Engineer: The target is a spore germination protein from Paenibacillus terrae, possibly a single domain of it. The site spans helices, loops and adjoining strands.

The target sequence: MSTSIEVNEASLRKEFDHCSDIVFRSFRLRDQTLLLLVYFDGMTRLQSVEDNILTPLLFSGLPQGIDRIQSLGEMFGREWLPLTDVKKDKSLKDLVHHILQGSLGILVEGEASALSVQ

The starting minibinder: QNPFGLPASEEPIYEKLVGSGNMNAIEKALDYAEKGELSEDEALKIVEAFIKRLKNNYGVSDAVAKKVRDYFSRKVKEYADALAQ

Here is the predicted structure of the unmutated complex.
């Protein structure tokens, strides 16, 4: 998959064309890093994507290190959402399949992999 | 047409789902399963996720959910069986 959210989003929007309950939500962290959340509305067990995903990211920022997607997954699985299943997606195909299974997809600008939560 | 066998009183639920495009995700999953690009286990998980969306977003009863689940689960198994031959 691309390191560009814009490129990946275009591909995801084409794949999910005519799926009316898919949500694409982007925002920027304090350091201006662009993130994209992709999920089907009504699928997550989380009370609110805002409370459980956005707020921790806005408060804590991205983890430091060589593999930021792997580190972010570990933070979600161990520190923020310890009862969730977290997977690293190396391809858009894997990400699409996980989103279809009800996972929340997370993309980070500049990263060629994504994170699937739950 | 009503592939789920829903009674006439529940036809509006089916028409709403089809007309709004909410069936596209499950239809994509079935296409992947038919082509062998999605395992039987993965496809059945997607069916369960779709049922959850029907209940959460459209208020589908357990009886309707069961009929929809039975239909898509049967299709997934038919595709898996065909690919095994």
């Amino acid at each position: 998959m691309s390191t560009s959210i814009e490129v990946n989003e275009a591909s995801l929007r084409k794949e999910f064309d005519h799926c009316s309950d898919i949500v694409f939500r982007s925002f920027r962290l304090r350091d201006q890093t662009l993130l994209l959340l992709v999920y089907f509305d009504g699928m997550t067990r989380l009370q609110s994507v805002e409370d459980n995903i956005l707020t921790p990211l806005l408060f804590s920022g991205l983890p430091q290190g060589i593999d930021r997607i792997q580190s972010l997954g570990e933070m979600f699985g161990r520190e923020w959402l310890p009862l969730t299943d977290v997977k690293k997606d190396k391809s858009l195909k894997d990400l699409v399949h996980h989103i279809l299974q009800g996972s929340l997809g997370i993309l980070v600008e500049g990263e060629a992999s994504a994170l699937s939560v739950q | 047409q009503n592939p789920f066998g829903l009674p006439a009183s529940e036809e509006p639920i089916y028409e709403k789902l089809v007309g709004s495009g909410n069936m596209n995700a499950i239809e994509k999953a079935l296409d992947y399963a038919e082509k062998g690009e999605l395992s039987e286990d993965e496809a059945l998980k997607i069916v369960e996720a779709f049922i959850k969306r029907l209940k959460n977003n459209y208020g589908v009863s357990d009886a309707v959910a069961k009929k929809v689940r039975d239909y898509f689960s049967r299709k997934v198994k038919e595709y898996a069986d065909a690919l095994a031959q």

Analyst: Every structure and outcome here is computed, with no binding measurements behind it. Mutations are always in the binder, and each variant is compared with the template, the best design so far.

Engineer: Ile46, in binder helix 3, rests on target Leu100 and Gln101, while Lys52 hydrogen-bonds to the target's Met43 backbone. What is expected of I46V with K52S?

Analyst: Likely improved binding, so this becomes the template. Val46 keeps both contacts, Ser52 only grazes the target, and binder Glu42 reaches target Gln101. Shorter side chains may let the helix settle differently.

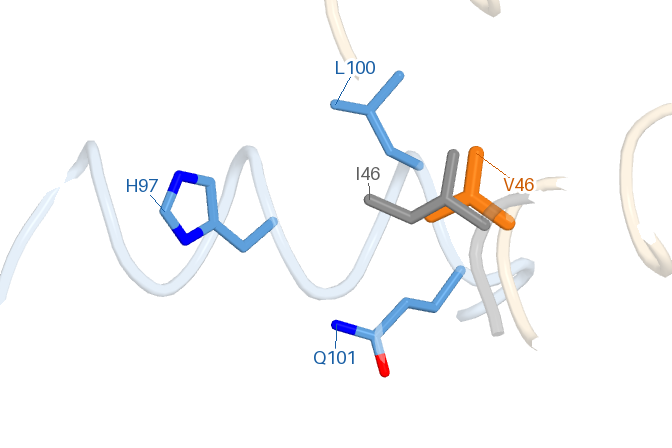
I46V beside target His97, Leu100 and Gln101, with the old side chain gray, the new orange and target residues blue. Dashes in these pictures mark polar contacts in a single prediction; the text follows the consensus of the predictions, so the two can differ.

Engineer: Glu42 leans on target Gln101, and Asn56 bonds to the target's Gly42 backbone. Does E42Y with N56R enhance binding?

Analyst: No, predicted binding falls sharply. Arg56 bonds to the backbone of target Gly42 and Met43, but Tyr42 makes little contact. Binder Asn24 also leaves target His18, so the losses may outweigh the added bonding.

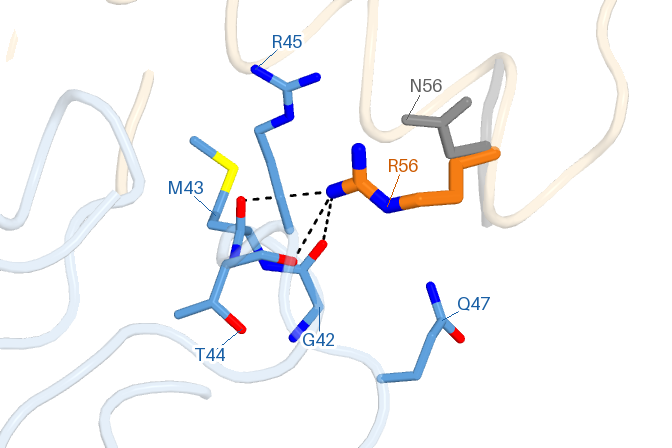
N56R near target Gly42 and Met43, with the old binder overlaid on the new pose.

Engineer: Tyr32 bonds to target Glu15 and covers His97 and Leu100; Leu38 also meets that histidine. After Y32K and L38N, is binding more or less avid?

Analyst: Far less avid, the prediction suggests, with no reliable placement. Both mutations remove hydrophobic surface that probably anchors the binder against the target helix.

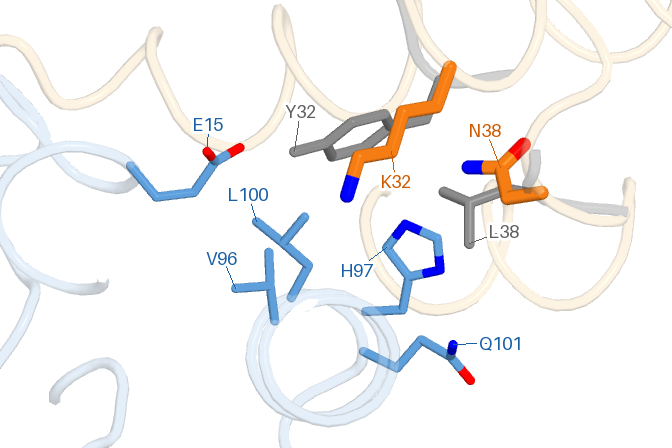
Y32K and L38N overlaid on the earlier pose, near target Glu15, His97 and Leu100.

Engineer: Arg53 lies against target Phe40, and Tyr58 bonds to target Asp21. What's the verdict on R53H with Y58Q?

Analyst: Strongly unfavourable, with much weaker predicted binding. The binder shifts, His53 moves to target Gly42 and Met43, and Gln58 finds no steady partner. These shorter residues may not reach the original contacts.

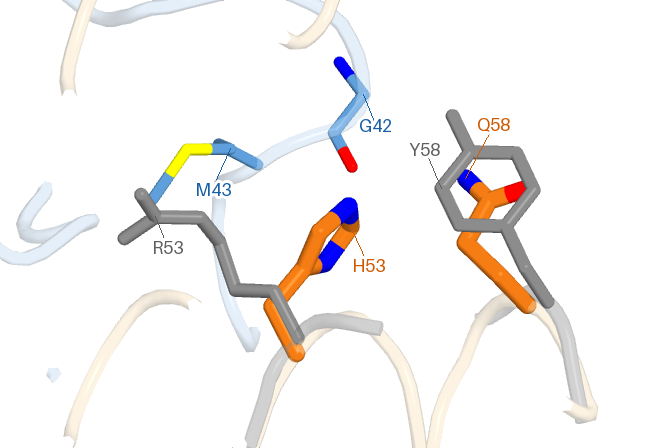
R53H and Y58Q with target Gly42 and Met43, the old binder overlaid on the new pose.

Engineer: Glu37, in a binder loop, forms a salt bridge with target Lys93. Does E37Q bind more tightly when paired with R53Y, at the target's Phe40 contact?

Analyst: No; modelled binding is weaker. In a shifted pose, Gln37 makes a backbone hydrogen bond with target His97, and Tyr53 sits on target Gly42 and Met43. Losing either original contact could be responsible.

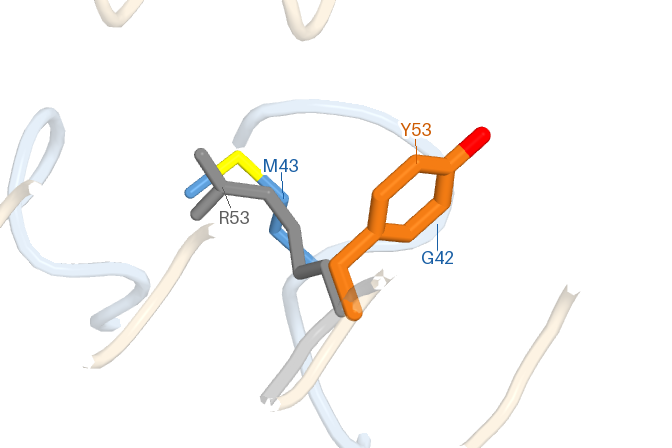
R53Y near target Gly42 and Met43, with the old binder overlaid on the new pose.

Engineer: Ala25, in binder helix 2, shares target Phe40 with Arg53. What is expected of A25V with R53Y?

Analyst: Likely impaired binding. Val25 adds target Met43, but Tyr53 again abandons Phe40, and binder Tyr58 loses target Asp21. A rigid ring seems a poor substitute for flexible arginine.

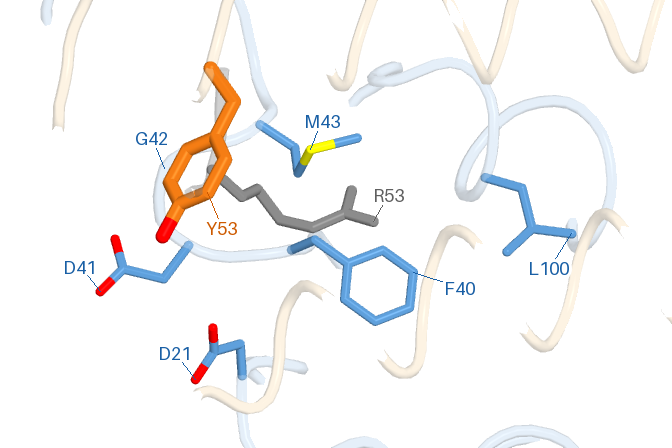
R53Y among target Asp21, Phe40, Gly42 and Met43.

Engineer: Ala29 grazes target Leu100, and Glu37 pairs with target Lys93. Does A29T with E37A enhance binding?

Analyst: No, it greatly reduces predicted binding. Thr29 gains nothing, the salt bridge disappears and the binder shifts. The missing charge may matter, as may a hydroxyl beside leucine.

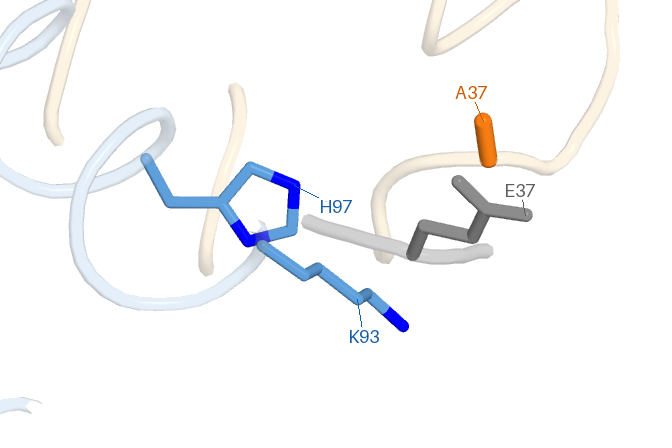
E37A near target Lys93 and His97.

Engineer: Asn22 brushes target Ser20 and Asp21; Asn57 bonds to the target's Asp41 backbone. After N22G and N57E, is binding more or less avid?

Analyst: Less avid, as modelled. Gly22's backbone bonds to target Asp21 and Glu57 pairs with target Arg45, but the binder moves, losing contacts with target His18 and Ser20. The new bonds apparently fail to compensate.

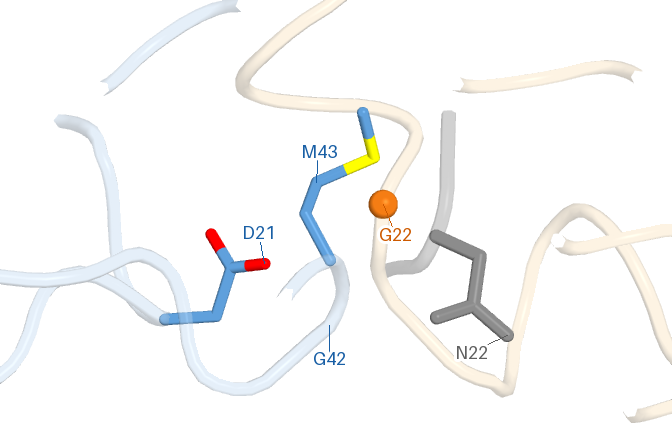
N22G near target Asp21, Gly42 and Met43, with the old binder overlaid on the new pose.

Engineer: Leu38 touches target His97, while Ala49 skims target Leu100 through Gly102. What's the verdict on L38F with A49Q?

Analyst: Unfavourable, with far weaker computed binding. Phe38 adds target Leu100 and Gln49 reaches target Met43, yet binder Asn57 and Tyr58 lose their hydrogen bonds. Extra bulk may prop helix 3 away.

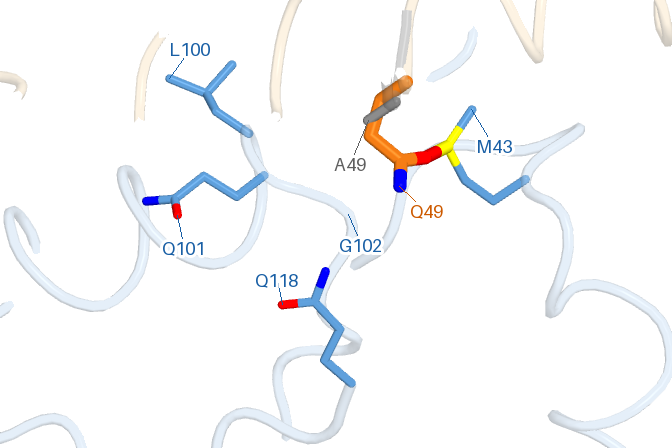
A49Q among target Met43, Leu100, Gln101 and Gly102.

Engineer: Ala25 rests on target Phe40, and Ala29 hardly reaches target Leu100. Does A25E with A29V bind more tightly?

Analyst: Yes, it is predicted to, and it becomes the template. Glu25 lies against target Phe16 and Cys19, Val29 meets Leu100, and binder Ser20 gains a backbone-to-backbone bond with target Ser20. Fuller packing may help, though neither mutation can be credited alone.

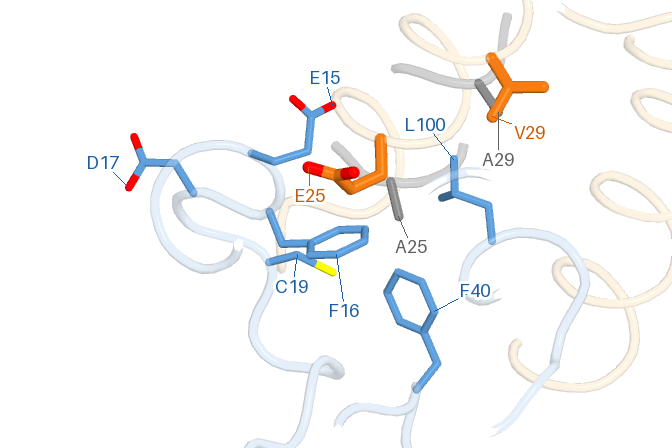
A25E and A29V beside target Phe16, Cys19, Phe40 and Leu100.

Engineer: Binder Leu17, in helix 1, and Ala33, in helix 2, have no lasting target contact. What is expected of L17I with A33L?

Analyst: Likely impaired binding. Neither replacement engages the target, so direct contacts don't explain it. Binder Val29 loses target Leu100 and Arg53 loses a salt bridge to target Asp21, perhaps through internal repacking.

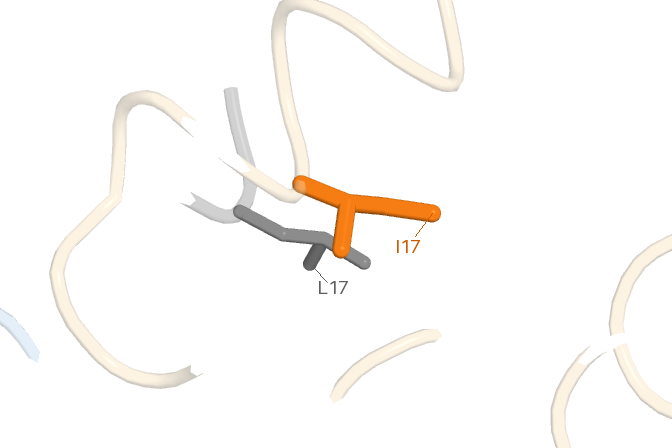
L17I, with no target residue close enough to draw.

Engineer: Val29 meets target Leu100; Asn57 bonds to target Asp21 and the Asp41 backbone. Does V29T with N57D enhance binding?

Analyst: No, predicted binding drops steeply, and no dependable pose emerges. Asp57 would face a like charge, while Thr29 would make a hydrophobic contact more polar.

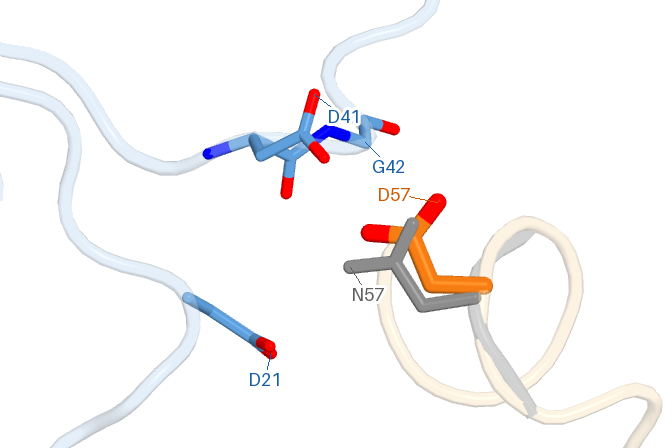
N57D overlaid on the earlier pose, near target Asp21, Asp41 and Gly42.

Engineer: Lys28 bonds to the target's Glu15 backbone, Ala49 touches target Gln101, and Arg53 holds target Asp21 and Phe40. After K28E, A49G and R53K, is binding more or less avid?

Analyst: Much less avid in the prediction, with placement uncertain. Glu28 may repel target Glu15, glycine may loosen the helix, and lysine lacks arginine's broad, flat tip.

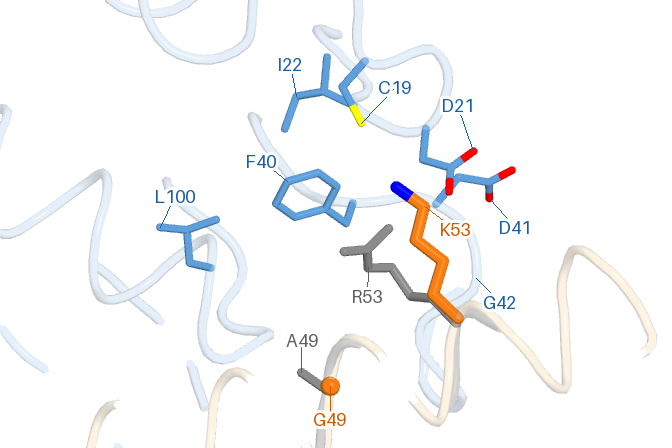
R53K and A49G overlaid on the earlier pose, near target Asp21, Phe40 and Leu100.

Engineer: Lys45 lies along target Gln101, and Tyr58 both covers and bonds to target Asp21. What's the verdict on K45Q with Y58H?

Analyst: Unfavourable: expected binding is far weaker. His58 keeps the hydrogen bond without the packing, and Gln45 scarcely meets Gln101. That bond alone seems insufficient.

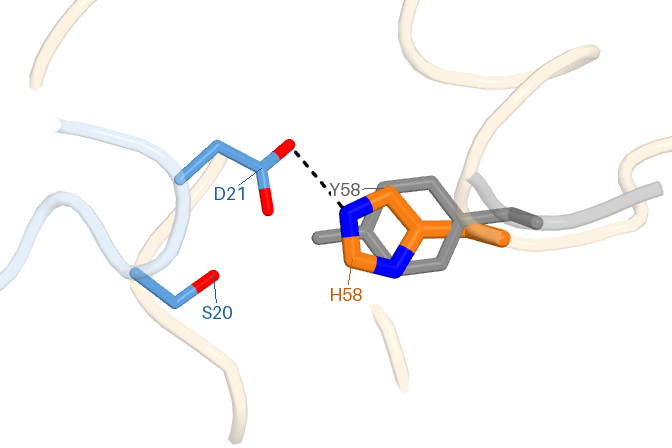
Y58H beside target Ser20 and Asp21.

Engineer: Glu25 touches target Phe16 and Cys19, and Lys28 bonds to the target's Glu15 backbone. Does E25P with K28R bind more tightly?

Analyst: No; predicted binding is much weaker. Pro25 meets target Leu100 and Arg28 forms a salt bridge with Glu15, but binder Ser20 and Asn22 lose their bonds to the target loop. Proline may distort helix 2.

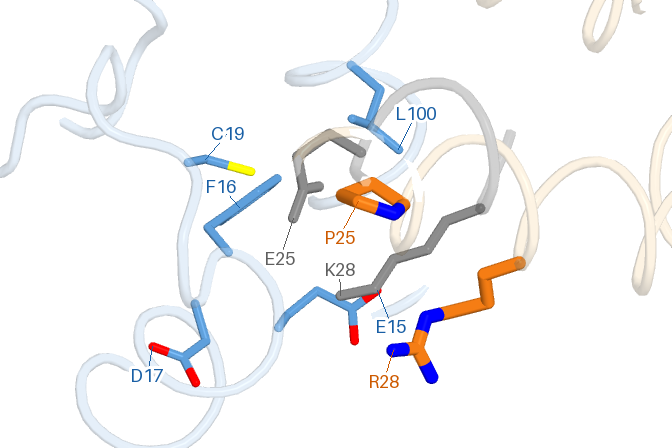
E25P and K28R near target Glu15, Phe16, Cys19 and Leu100.

Engineer: Gly21, in a binder loop, skims target His18 and Cys19; Asn22 bonds to target Asp21. What is expected of G21N with N22E?

Analyst: Likely severely impaired binding, without a credible pose. The turn may need glycine's flexibility, and Glu22 would bring negative charge toward target Asp21.

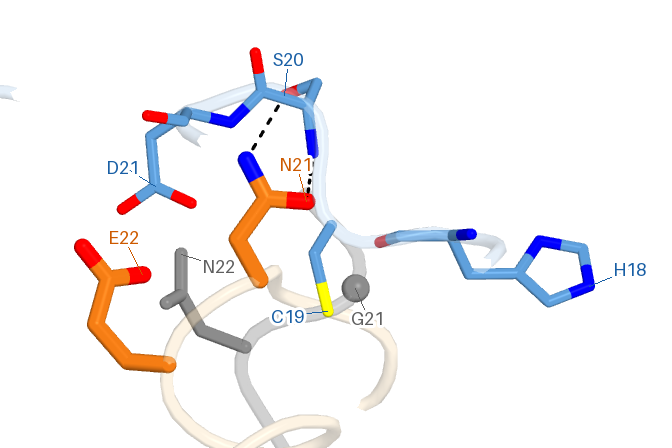
G21N and N22E overlaid on the earlier pose, beside target His18 through Asp21.

Engineer: Glu37 pairs with target Lys93, Glu42 brushes target Gln101, and Asn56 bonds to the target's Gly42 backbone. Do E37M, E42A and N56Y enhance binding?

Analyst: No, they greatly reduce computed binding and leave the pose unresolved. Methionine cannot keep the salt bridge, and tyrosine may crowd the target loop.

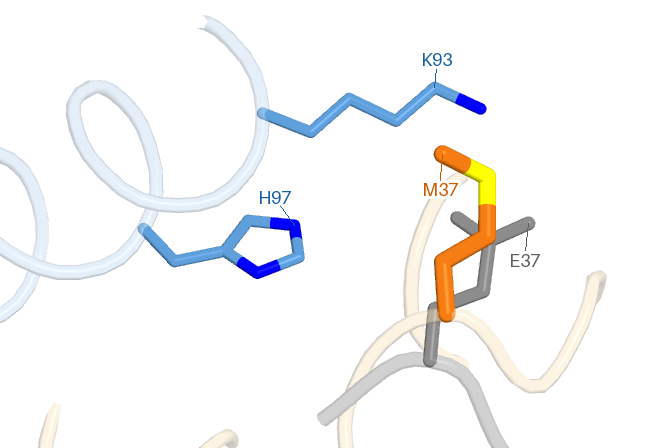
E37M overlaid on the earlier pose, near target Lys93 and His97.

Engineer: Asn24 grazes target Asp17, Val29 touches target Leu100, and Val46 meets target Leu100 and Gln101. After N24V, V29A and V46A, is binding more or less avid?

Analyst: More avid, by prediction, so these mutations stay. Val24 settles on target His18 and Cys19, binder Gly21 bonds to target Ser20, and binder Glu25 reaches target Phe40. Both alanines touch only lightly, possibly making room for this arrangement.

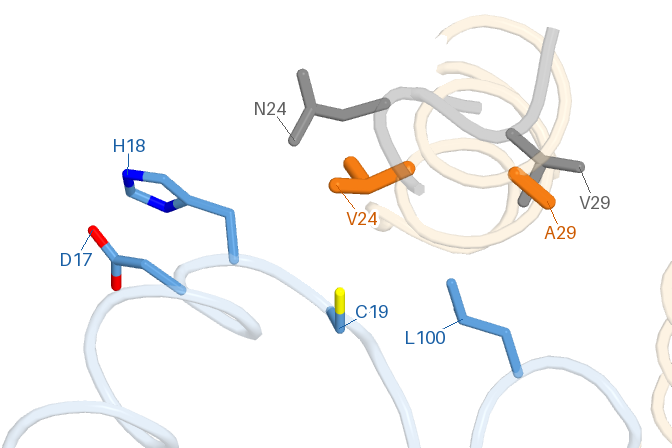
N24V and V29A near target Asp17, His18, Cys19 and Leu100.

Engineer: Which design is best overall?

Analyst: That last variant, predicted to bind far better than the start. It carries N24V, A25E, I46A and K52S, with position 29 back at alanine.

Its sequence: QNPFGLPASEEPIYEKLVGSGNMVEIEKALDYAEKGELSEDEALKAVEAFISRLKNNYGVSDAVAKKVRDYFSRKVKEYADALAQ

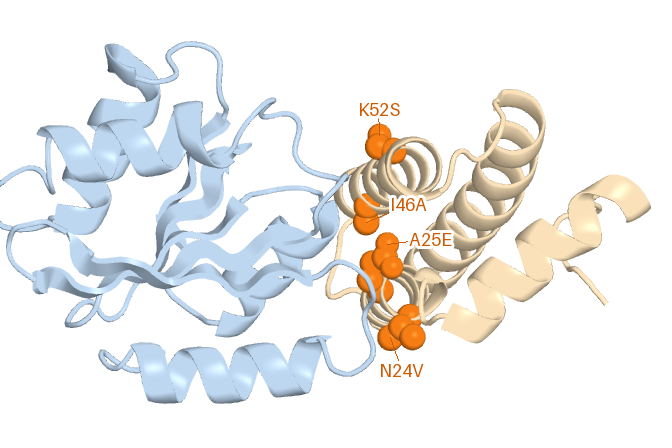
The final complex, with the target pale blue, the binder pale orange and side chains that differ from the start as orange spheres.

Engineer: What does this target want from a binder?

Analyst: The mutations come in groups, so individual preferences are inferences. The predictions favour surrounding target Asp21 with positive charge and hydrogen-bond donors: binder Arg53, which also covers target Phe40 and Met43, plus Asn57 and Tyr58. Binder Gly21 and Asn56 bond to the target's loop backbones, while hydrophobic Val24 and the longer Glu25 and Lys28 supply packing. Against the target helix, they favour aromatic Tyr32, aliphatic Leu38, acidic Glu37 opposite target Lys93, and Lys45 along target Gln101.

They also favour small nonpolar residues at binder positions 29, 46 and 49. They disfavour acids facing target Asp21, rings at binder position 53, threonine at 29, proline or glycine in the contact helices, and bulk that gains local contacts at the expense of hydrogen bonds to the target's loops.